# Mutating a minibinder against an IclR-ED domain-containing protein

The target is an IclR-ED domain-containing protein from Alphaproteobacteria.

Target sequence: MSVLDGPDVLFIAARNSPQPLGVSFKPGTRMPACCMASGRALLASLSNEEVCRLYPSEELPQLTKDHPKHRSELLKILNEARRDGYSKEIKGTRPHMCSYGALVATPSGRAIAGVAITMYEGDLTPPVERAAIASIKELARSLSQFGDLLS

Starting binder sequence: MKEKLRVYSDVTVDDDDDDDIDIEFRVTAIDPDGKTLTITIRLRIDKDGKITITLRASFADDDDDPINFIVSIALATN

Predicted starting complex, target first:
């Protein structure tokens, strides 16, 4: 049965650097949440029990090449995101792109959105990676202060 | 310790127009090597409650070897 393939995320805004990547996210594009850093940040806001209700079997549906094949793998990824305060996703196809995501939630803790920064893995020196992670976490924190307006 | 990343944000609210509220979020990260990453989100909320989002993002001091990246926002569906 494939009636319920898991939750999606809907991109509502995206902006390239002045020199754009060869890939873009169009507003209105839907993607599986488990495959996107923004979606993983949203899933990580749920308990493992809630995630298991969204994905009721150990075998995950074949959604894209970039998702984990098993729920246990997804839960491990989400636990790491909860521990670190940000999610990470690396595309398996070339060119390898890496994304870092963070959760936007209301002050009461209700998840609203994920924000993410994506760049080529080859550009991720340690200082660049640290700046990207810190920036996306701070952006999420700042947006969350206005989370009730965004919901 | 002279090689510390510094990250901060500035939030500006402009509500002097009774019809619209403008909120600007500016996040700045400065690494020890001097590169600055700046992300700006502007929210405009009109009198009907419609929200318009504008993103800008750049490494502010880099003409020599620009880093290409995307900043994105996504909502949960359902």

Every structure and effect here is computed, so a prediction rather than an assay decides each outcome.

## Step 1

Problem: What happens to predicted binding in the binder's A29->F variant?

Solution: It likely falls sharply, so the starting design remains the incumbent, the best design so far. In binder strand 2, both alanine and phenylalanine lie against target A131. The ring finds no additional partner and may be too bulky to sit beside this target helix.

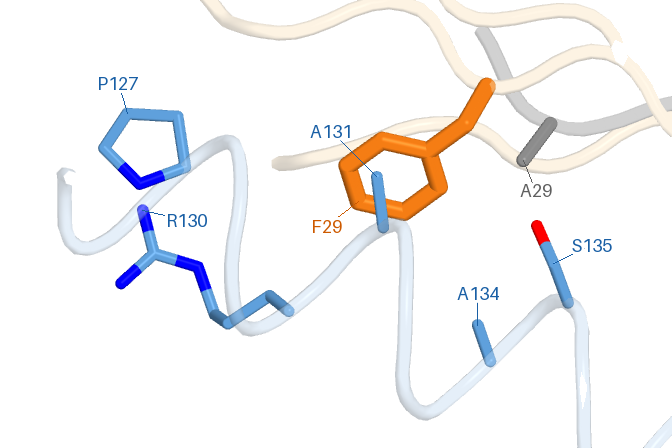
A29->F, with the old side chain in gray, the new one in orange, and target residues including P127, R130 and A131 in blue. Dashes in these pictures mark polar contacts in a single prediction; the text counts only contacts that most of the models share.

## Step 2

Problem: Is the I39->R variant predicted to bind better than, worse than, or the same as the incumbent?

Solution: Far worse, and it is discarded. Binder I39, in strand 3, only grazes target S135 and L139, and the arginine variant cannot be placed reliably on the target. A long, charged side chain is plausibly hard to bury near that leucine.

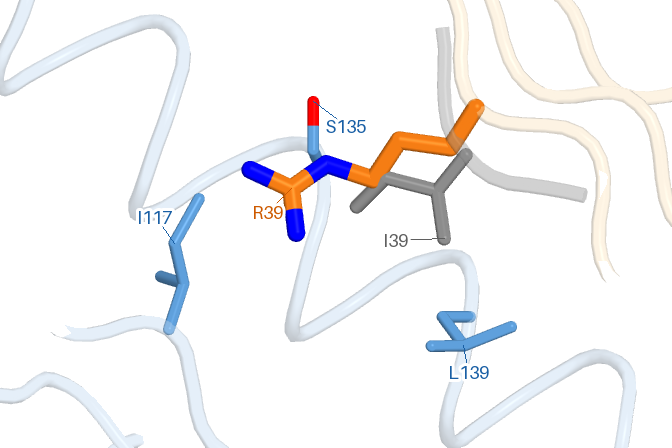
I39->R near target I117, S135 and L139, with the variant laid onto the earlier design's pose.

## Step 3

Problem: Would S72->R likely compromise the binder's hold on the target?

Solution: Yes, the predicted hold weakens, so serine stays. Binder S72, in strand 6, contacts target F11 and A14 and pairs with the backbone of A116. Arginine keeps these contacts, adds packing with target F25 and A116, and hydrogen-bonds to T118. The gains do not explain the decline, though confining a large, charged group may carry a cost.

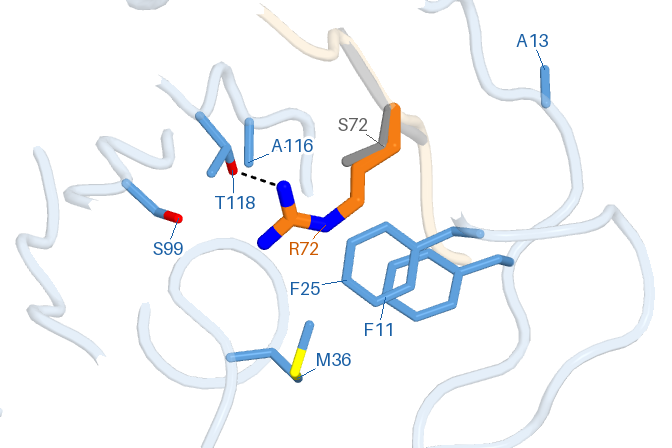
S72->R among target residues including F11, F25, A116 and T118.

## Step 4

Problem: Would the F59->K variant be a stronger or a weaker candidate for binding?

Solution: Neither; it is predicted to be about equivalent, and the incumbent stands. Binder F59, in strand 4, rests on target V128, whereas lysine only brushes target P18. Elsewhere, binder I67 gains contact with target M119, and binder T77 hydrogen-bonds to target R30. Either the ring is dispensable or these gains offset its loss.

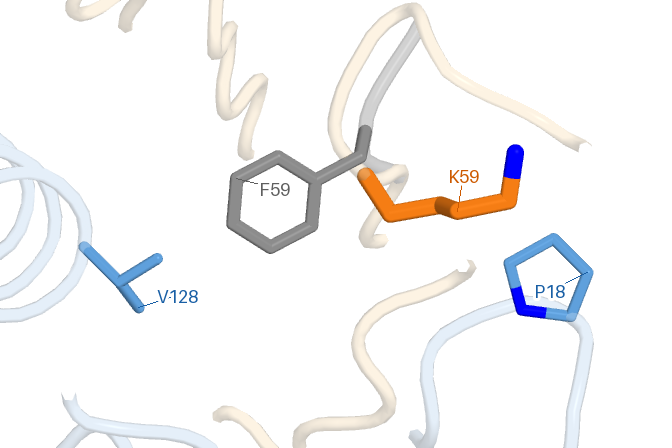
F59->K with target P18 and V128.

## Step 5

Problem: Compared with the incumbent, does the I70->Q version have improved predicted binding?

Solution: No, it is on a par, and isoleucine stays. Binder I70, in strand 6, contacts target L21 and F25. Glutamine instead meets target A14 and S24 and hydrogen-bonds to N16 and the F25 backbone. Backbone pairing with target T118 persists, and the polar contacts appear to substitute for the nonpolar ones.

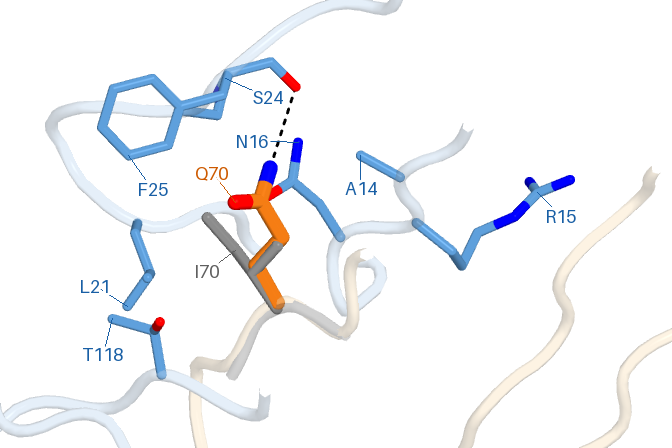
I70->Q with target residues including N16, L21, S24 and F25.

## Step 6

Problem: In what direction, if any, would N68->S move binding?

Solution: Predicted binding stays put, as does the incumbent. Binder loop residue N68 lies against target Q19, P20 and L21. Serine hydrogen-bonds to the backbones of the first two and touches target L21 and Y120. Even with a new salt bridge between binder D33 and target R130, there is no clear benefit.

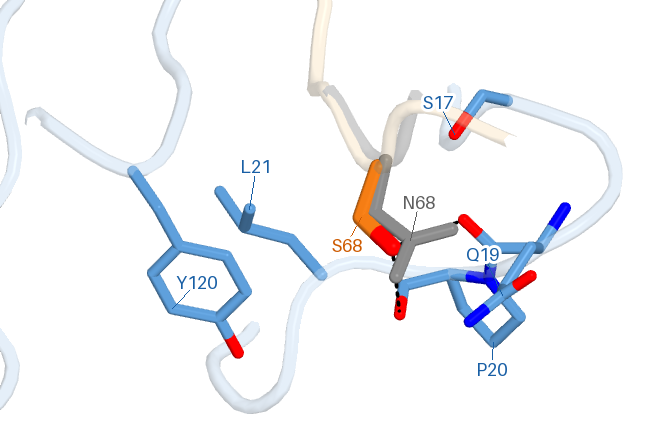
N68->S with target S17, Q19, P20, L21 and Y120.

## Step 7

Problem: What happens to predicted binding in the P66->E variant?

Solution: It likely holds steady, and the mutation is not kept. Binder P66, in strand 5, contacts target Q19, while glutamate only skims target P18. A few contacts form elsewhere, including binder L37 with target I117. The proline contact seems unnecessary.

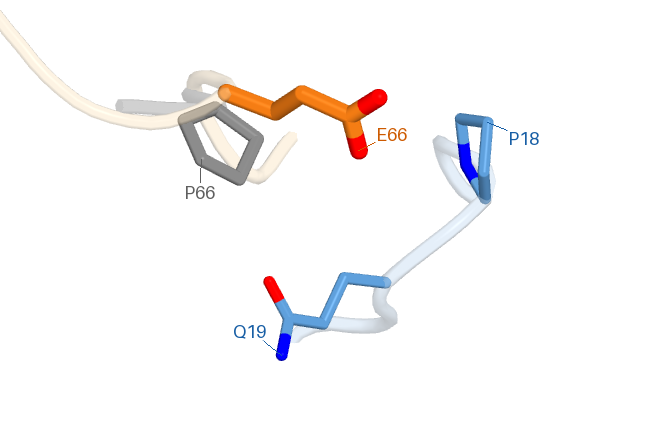
P66->E beside target P18 and Q19.

## Step 8

Problem: Is the A29->K variant predicted to bind better than, worse than, or the same as the incumbent?

Solution: Worse, so alanine stays. Its packing against target A131 gives way to glancing lysine contacts with target R130 and A131. A positive charge near that arginine may be unhelpful, but phenylalanine also fares poorly here, so size is the simpler shared explanation.

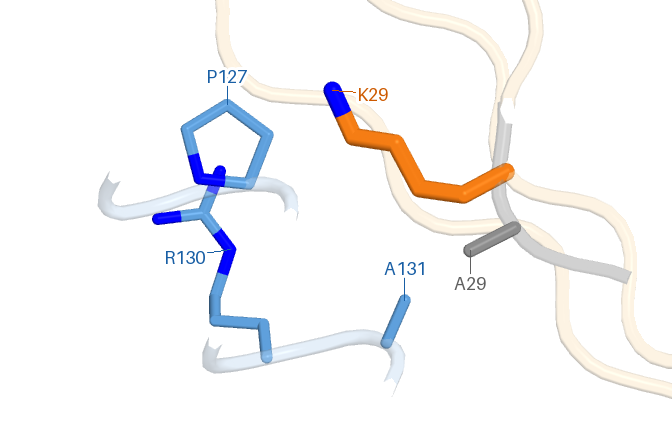
A29->K near target P127, R130 and A131, with the old binder laid onto the new pose.

## Step 9

Problem: Would the binder mutation F25->V likely compromise its hold on the target?

Solution: Unlikely; the predicted hold tightens greatly, and this variant becomes the incumbent. In strand 2, phenylalanine contacts target S142, L143 and F146, whereas valine meets E138 and L139, about one helical turn away. Binder L5 gains target P126 and P127, and binder V7 moves from target E138 to R130. Binder S9 loses its hydrogen bond to target E138, and binder V11 leaves target F146. The smaller, strand-favoring valine may let the sheet settle more comfortably along the helix.

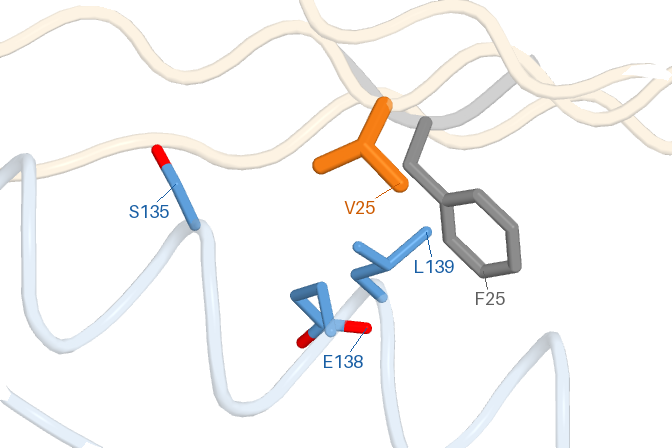
F25->V near target S135, E138 and L139, with the old binder laid onto the new pose.

## Step 10

Problem: Would adding K50->D make the new incumbent a stronger or a weaker candidate?

Solution: Neither; modelled binding seems equivalent, and lysine stays. Neither side chain at this strand 4 position makes a lasting target contact, which probably explains why reversing the charge matters so little.

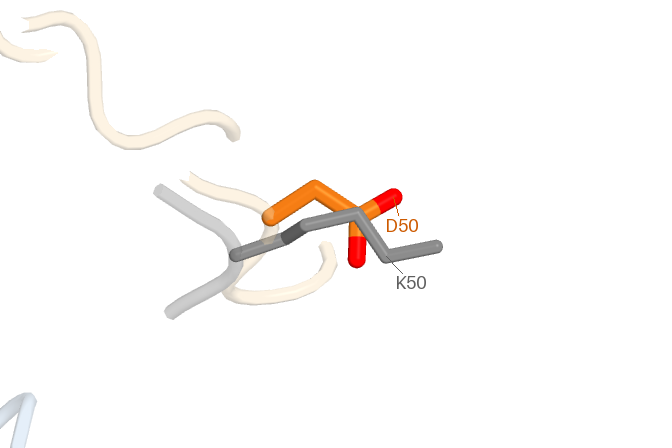
K50->D, with no target residue close enough to be drawn.

## Step 11

Problem: Compared with the incumbent, does the A74->L version have improved predicted binding?

Solution: No, it declines, so alanine stays. Binder A74, in strand 6, contacts target V9 and F11 and pairs with the G114 backbone. Leucine retains all three and also reaches target L10 and S38. The extra bulk may crowd a space that alanine already fills adequately.

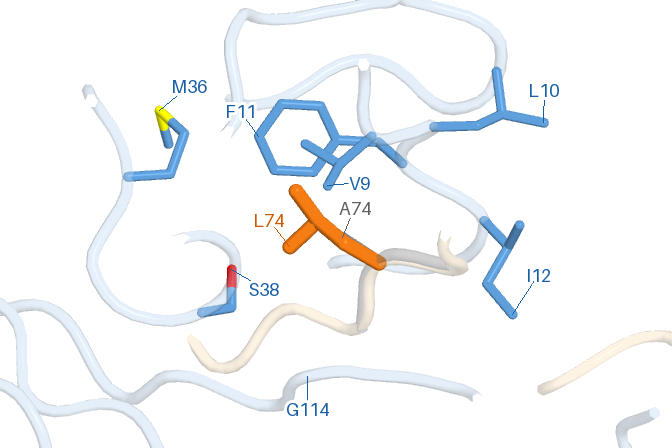
A74->L among target residues including V9, L10, F11, S38 and G114.

## Step 12

Problem: In what direction, if any, would L43->V move binding?

Solution: In neither direction, by prediction, and the incumbent stands. Binder L43, in strand 3, touches target L139 and L143, while the shorter valine reaches only L139. One nonpolar partner appears sufficient here.

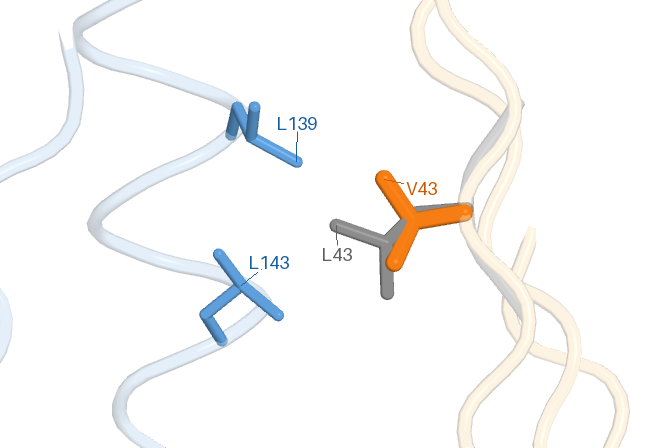
L43->V with target L139 and L143.

## Step 13

Problem: What happens to predicted binding in the I21->T variant?

Solution: It likely stays put, and isoleucine is retained. Binder I21, in strand 2, contacts target F146, while threonine has no steady partner. Binder L5 and V7 also exchange target P126, P127 and R130 for A131, A134 and E138. This suggests that the contacts they gain in step 9 do not alone account for that improvement.

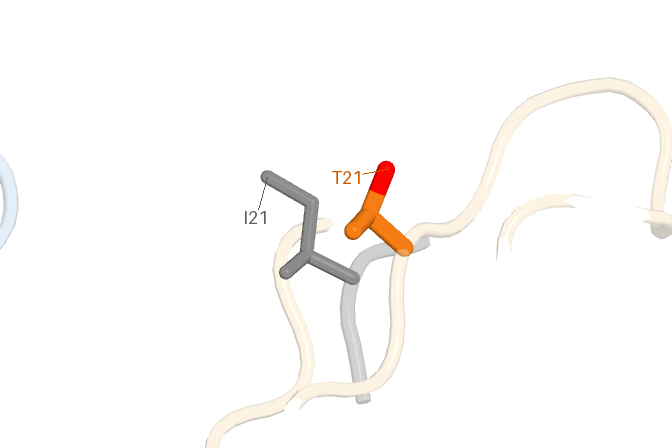
I21->T, with the old binder laid onto the new pose and no target residue near enough to be drawn.

## Step 14

Problem: Is the F69->M variant predicted to bind better than, worse than, or the same as the incumbent?

Solution: Better, and the mutation joins F25->V in the incumbent. In this binder loop, methionine keeps the hydrogen bonds to target S17 and the packing with I117 and M119, but no longer packs against S17. Binder L37 gains target A131, binder I39 gains target I117, and binder I67 trades target V128 for a hydrogen bond to S17. A flexible, nonpolar side chain may let its neighbors fit better than a rigid ring does.

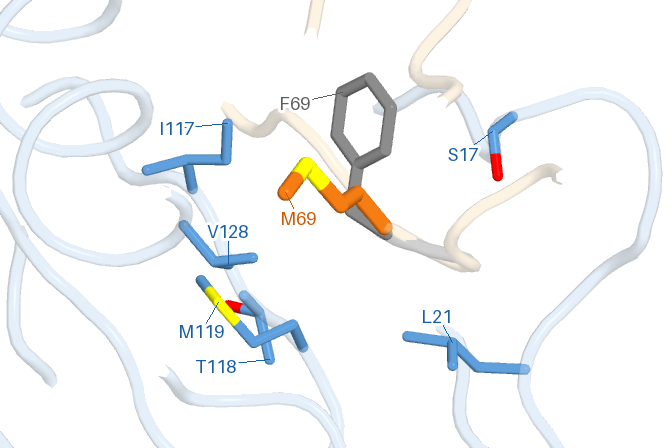
F69->M with target residues including S17, I117, M119 and V128.

## Step 15

Problem: Would I70->Q likely compromise the updated incumbent's hold on the target?

Solution: Unlikely; the predicted hold stays about the same, and the mutation is not kept. Isoleucine now contacts target N16, L21 and F25. Glutamine touches target A14, L21 and S24 and hydrogen-bonds to N16. As in step 5, backbone pairing with target T118 survives, and the side-chain exchange appears even.

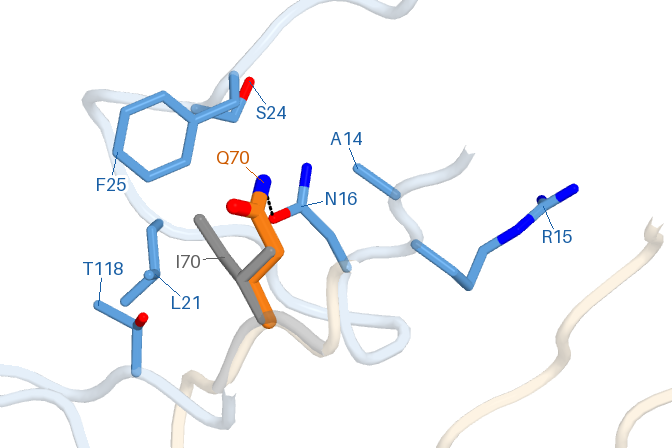
I70->Q with target residues including A14, N16, L21, S24 and T118.

## Step 16

Problem: Would the L75->M variant be a stronger or a weaker candidate for binding?

Solution: Neither; the predictions are about equal, and leucine stays. In binder strand 6, both residues pair with the backbone of target L10 and rest against I12. Methionine also reaches target L150, which seems to add little.

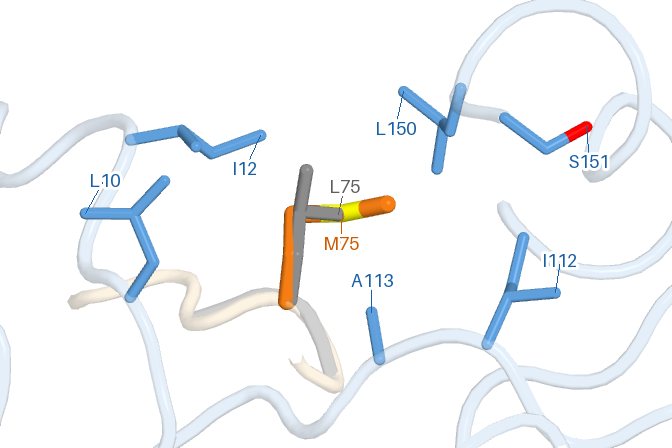
L75->M with target residues including L10, I12 and L150.

## Step 17

Problem: Compared with the incumbent, does the I70->L version have improved predicted binding?

Solution: No, it is on a par, and the incumbent stands. Leucine keeps isoleucine's contacts with target N16, L21 and F25 and adds R15 and S24. Isoleucine, glutamine and leucine all preserve the backbone bond to target T118, which may matter more than the choice among them.

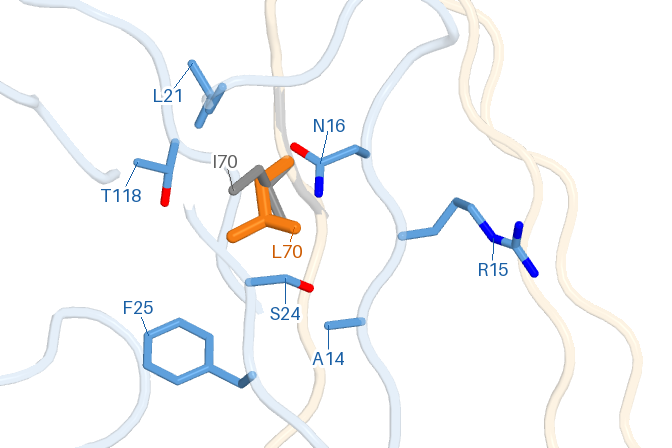
I70->L with target residues including R15, N16, L21, S24 and F25.

## Step 18

Problem: In what direction, if any, would I73->T move binding?

Solution: Predicted binding moves steeply downward, so isoleucine stays. Binder I73, in strand 6, pairs with the backbones of target I12 and A13 and nestles against both residues and V115. Threonine keeps only the V115 contact, and binder A29, I39 and I51 each lose a contact too. A smaller, polar side chain in this nonpolar spot probably unsettles the strand pairing.

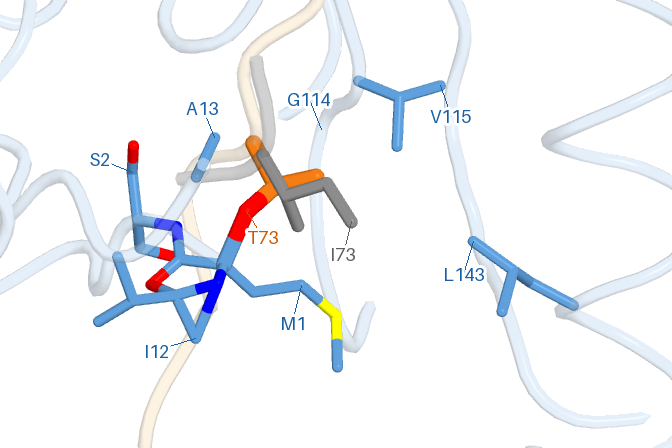
I73->T among target residues including I12, A13, V115 and L143.

## What this target wants from a binder

The best design carries F25->V/F69->M and is predicted to bind far better than the starting design.

Final sequence: MKEKLRVYSDVTVDDDDDDDIDIEVRVTAIDPDGKTLTITIRLRIDKDGKITITLRASFADDDDDPINMIVSIALATN

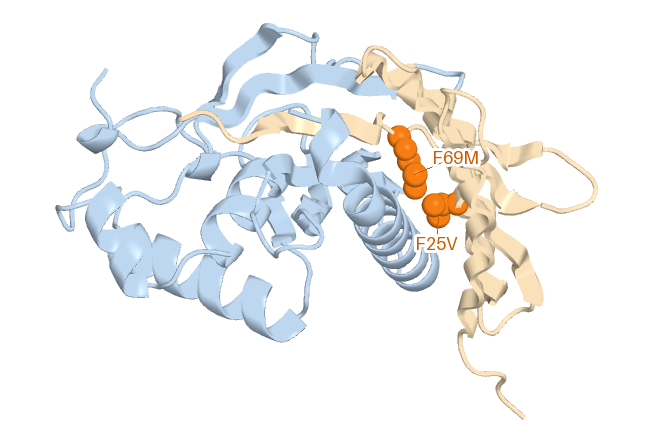
The final complex, with the target in pale blue, the binder in pale orange, and the F25->V/F69->M side chains as orange spheres.

The predictions favor a binder whose residues 69 to 76 form backbone hydrogen bonds with two target segments, L10 to S17 and I112 to T118. Along this binder stretch, they favor flexible, nonpolar methionine at 69, small side chains at 72 and 74, and hydrophobic isoleucine at 73. Position 70 accepts isoleucine, leucine or glutamine, and 75 accepts leucine or methionine.

The binder's sheet also lays a mostly nonpolar face against the target helix from P126 to F146. Here the predictions favor compact valine at binder position 25, alanine at 29 and isoleucine at 39. Binder positions 21, 43, 50, 59, 66 and 68 tolerate the mutations tried without clear gain.

The changes to avoid, by prediction, are extra bulk at binder positions 25, 29, 72 and 74, arginine at 39, and polar threonine at 73. A comfortable fit and intact backbone pairing appear to matter more than additional contacts.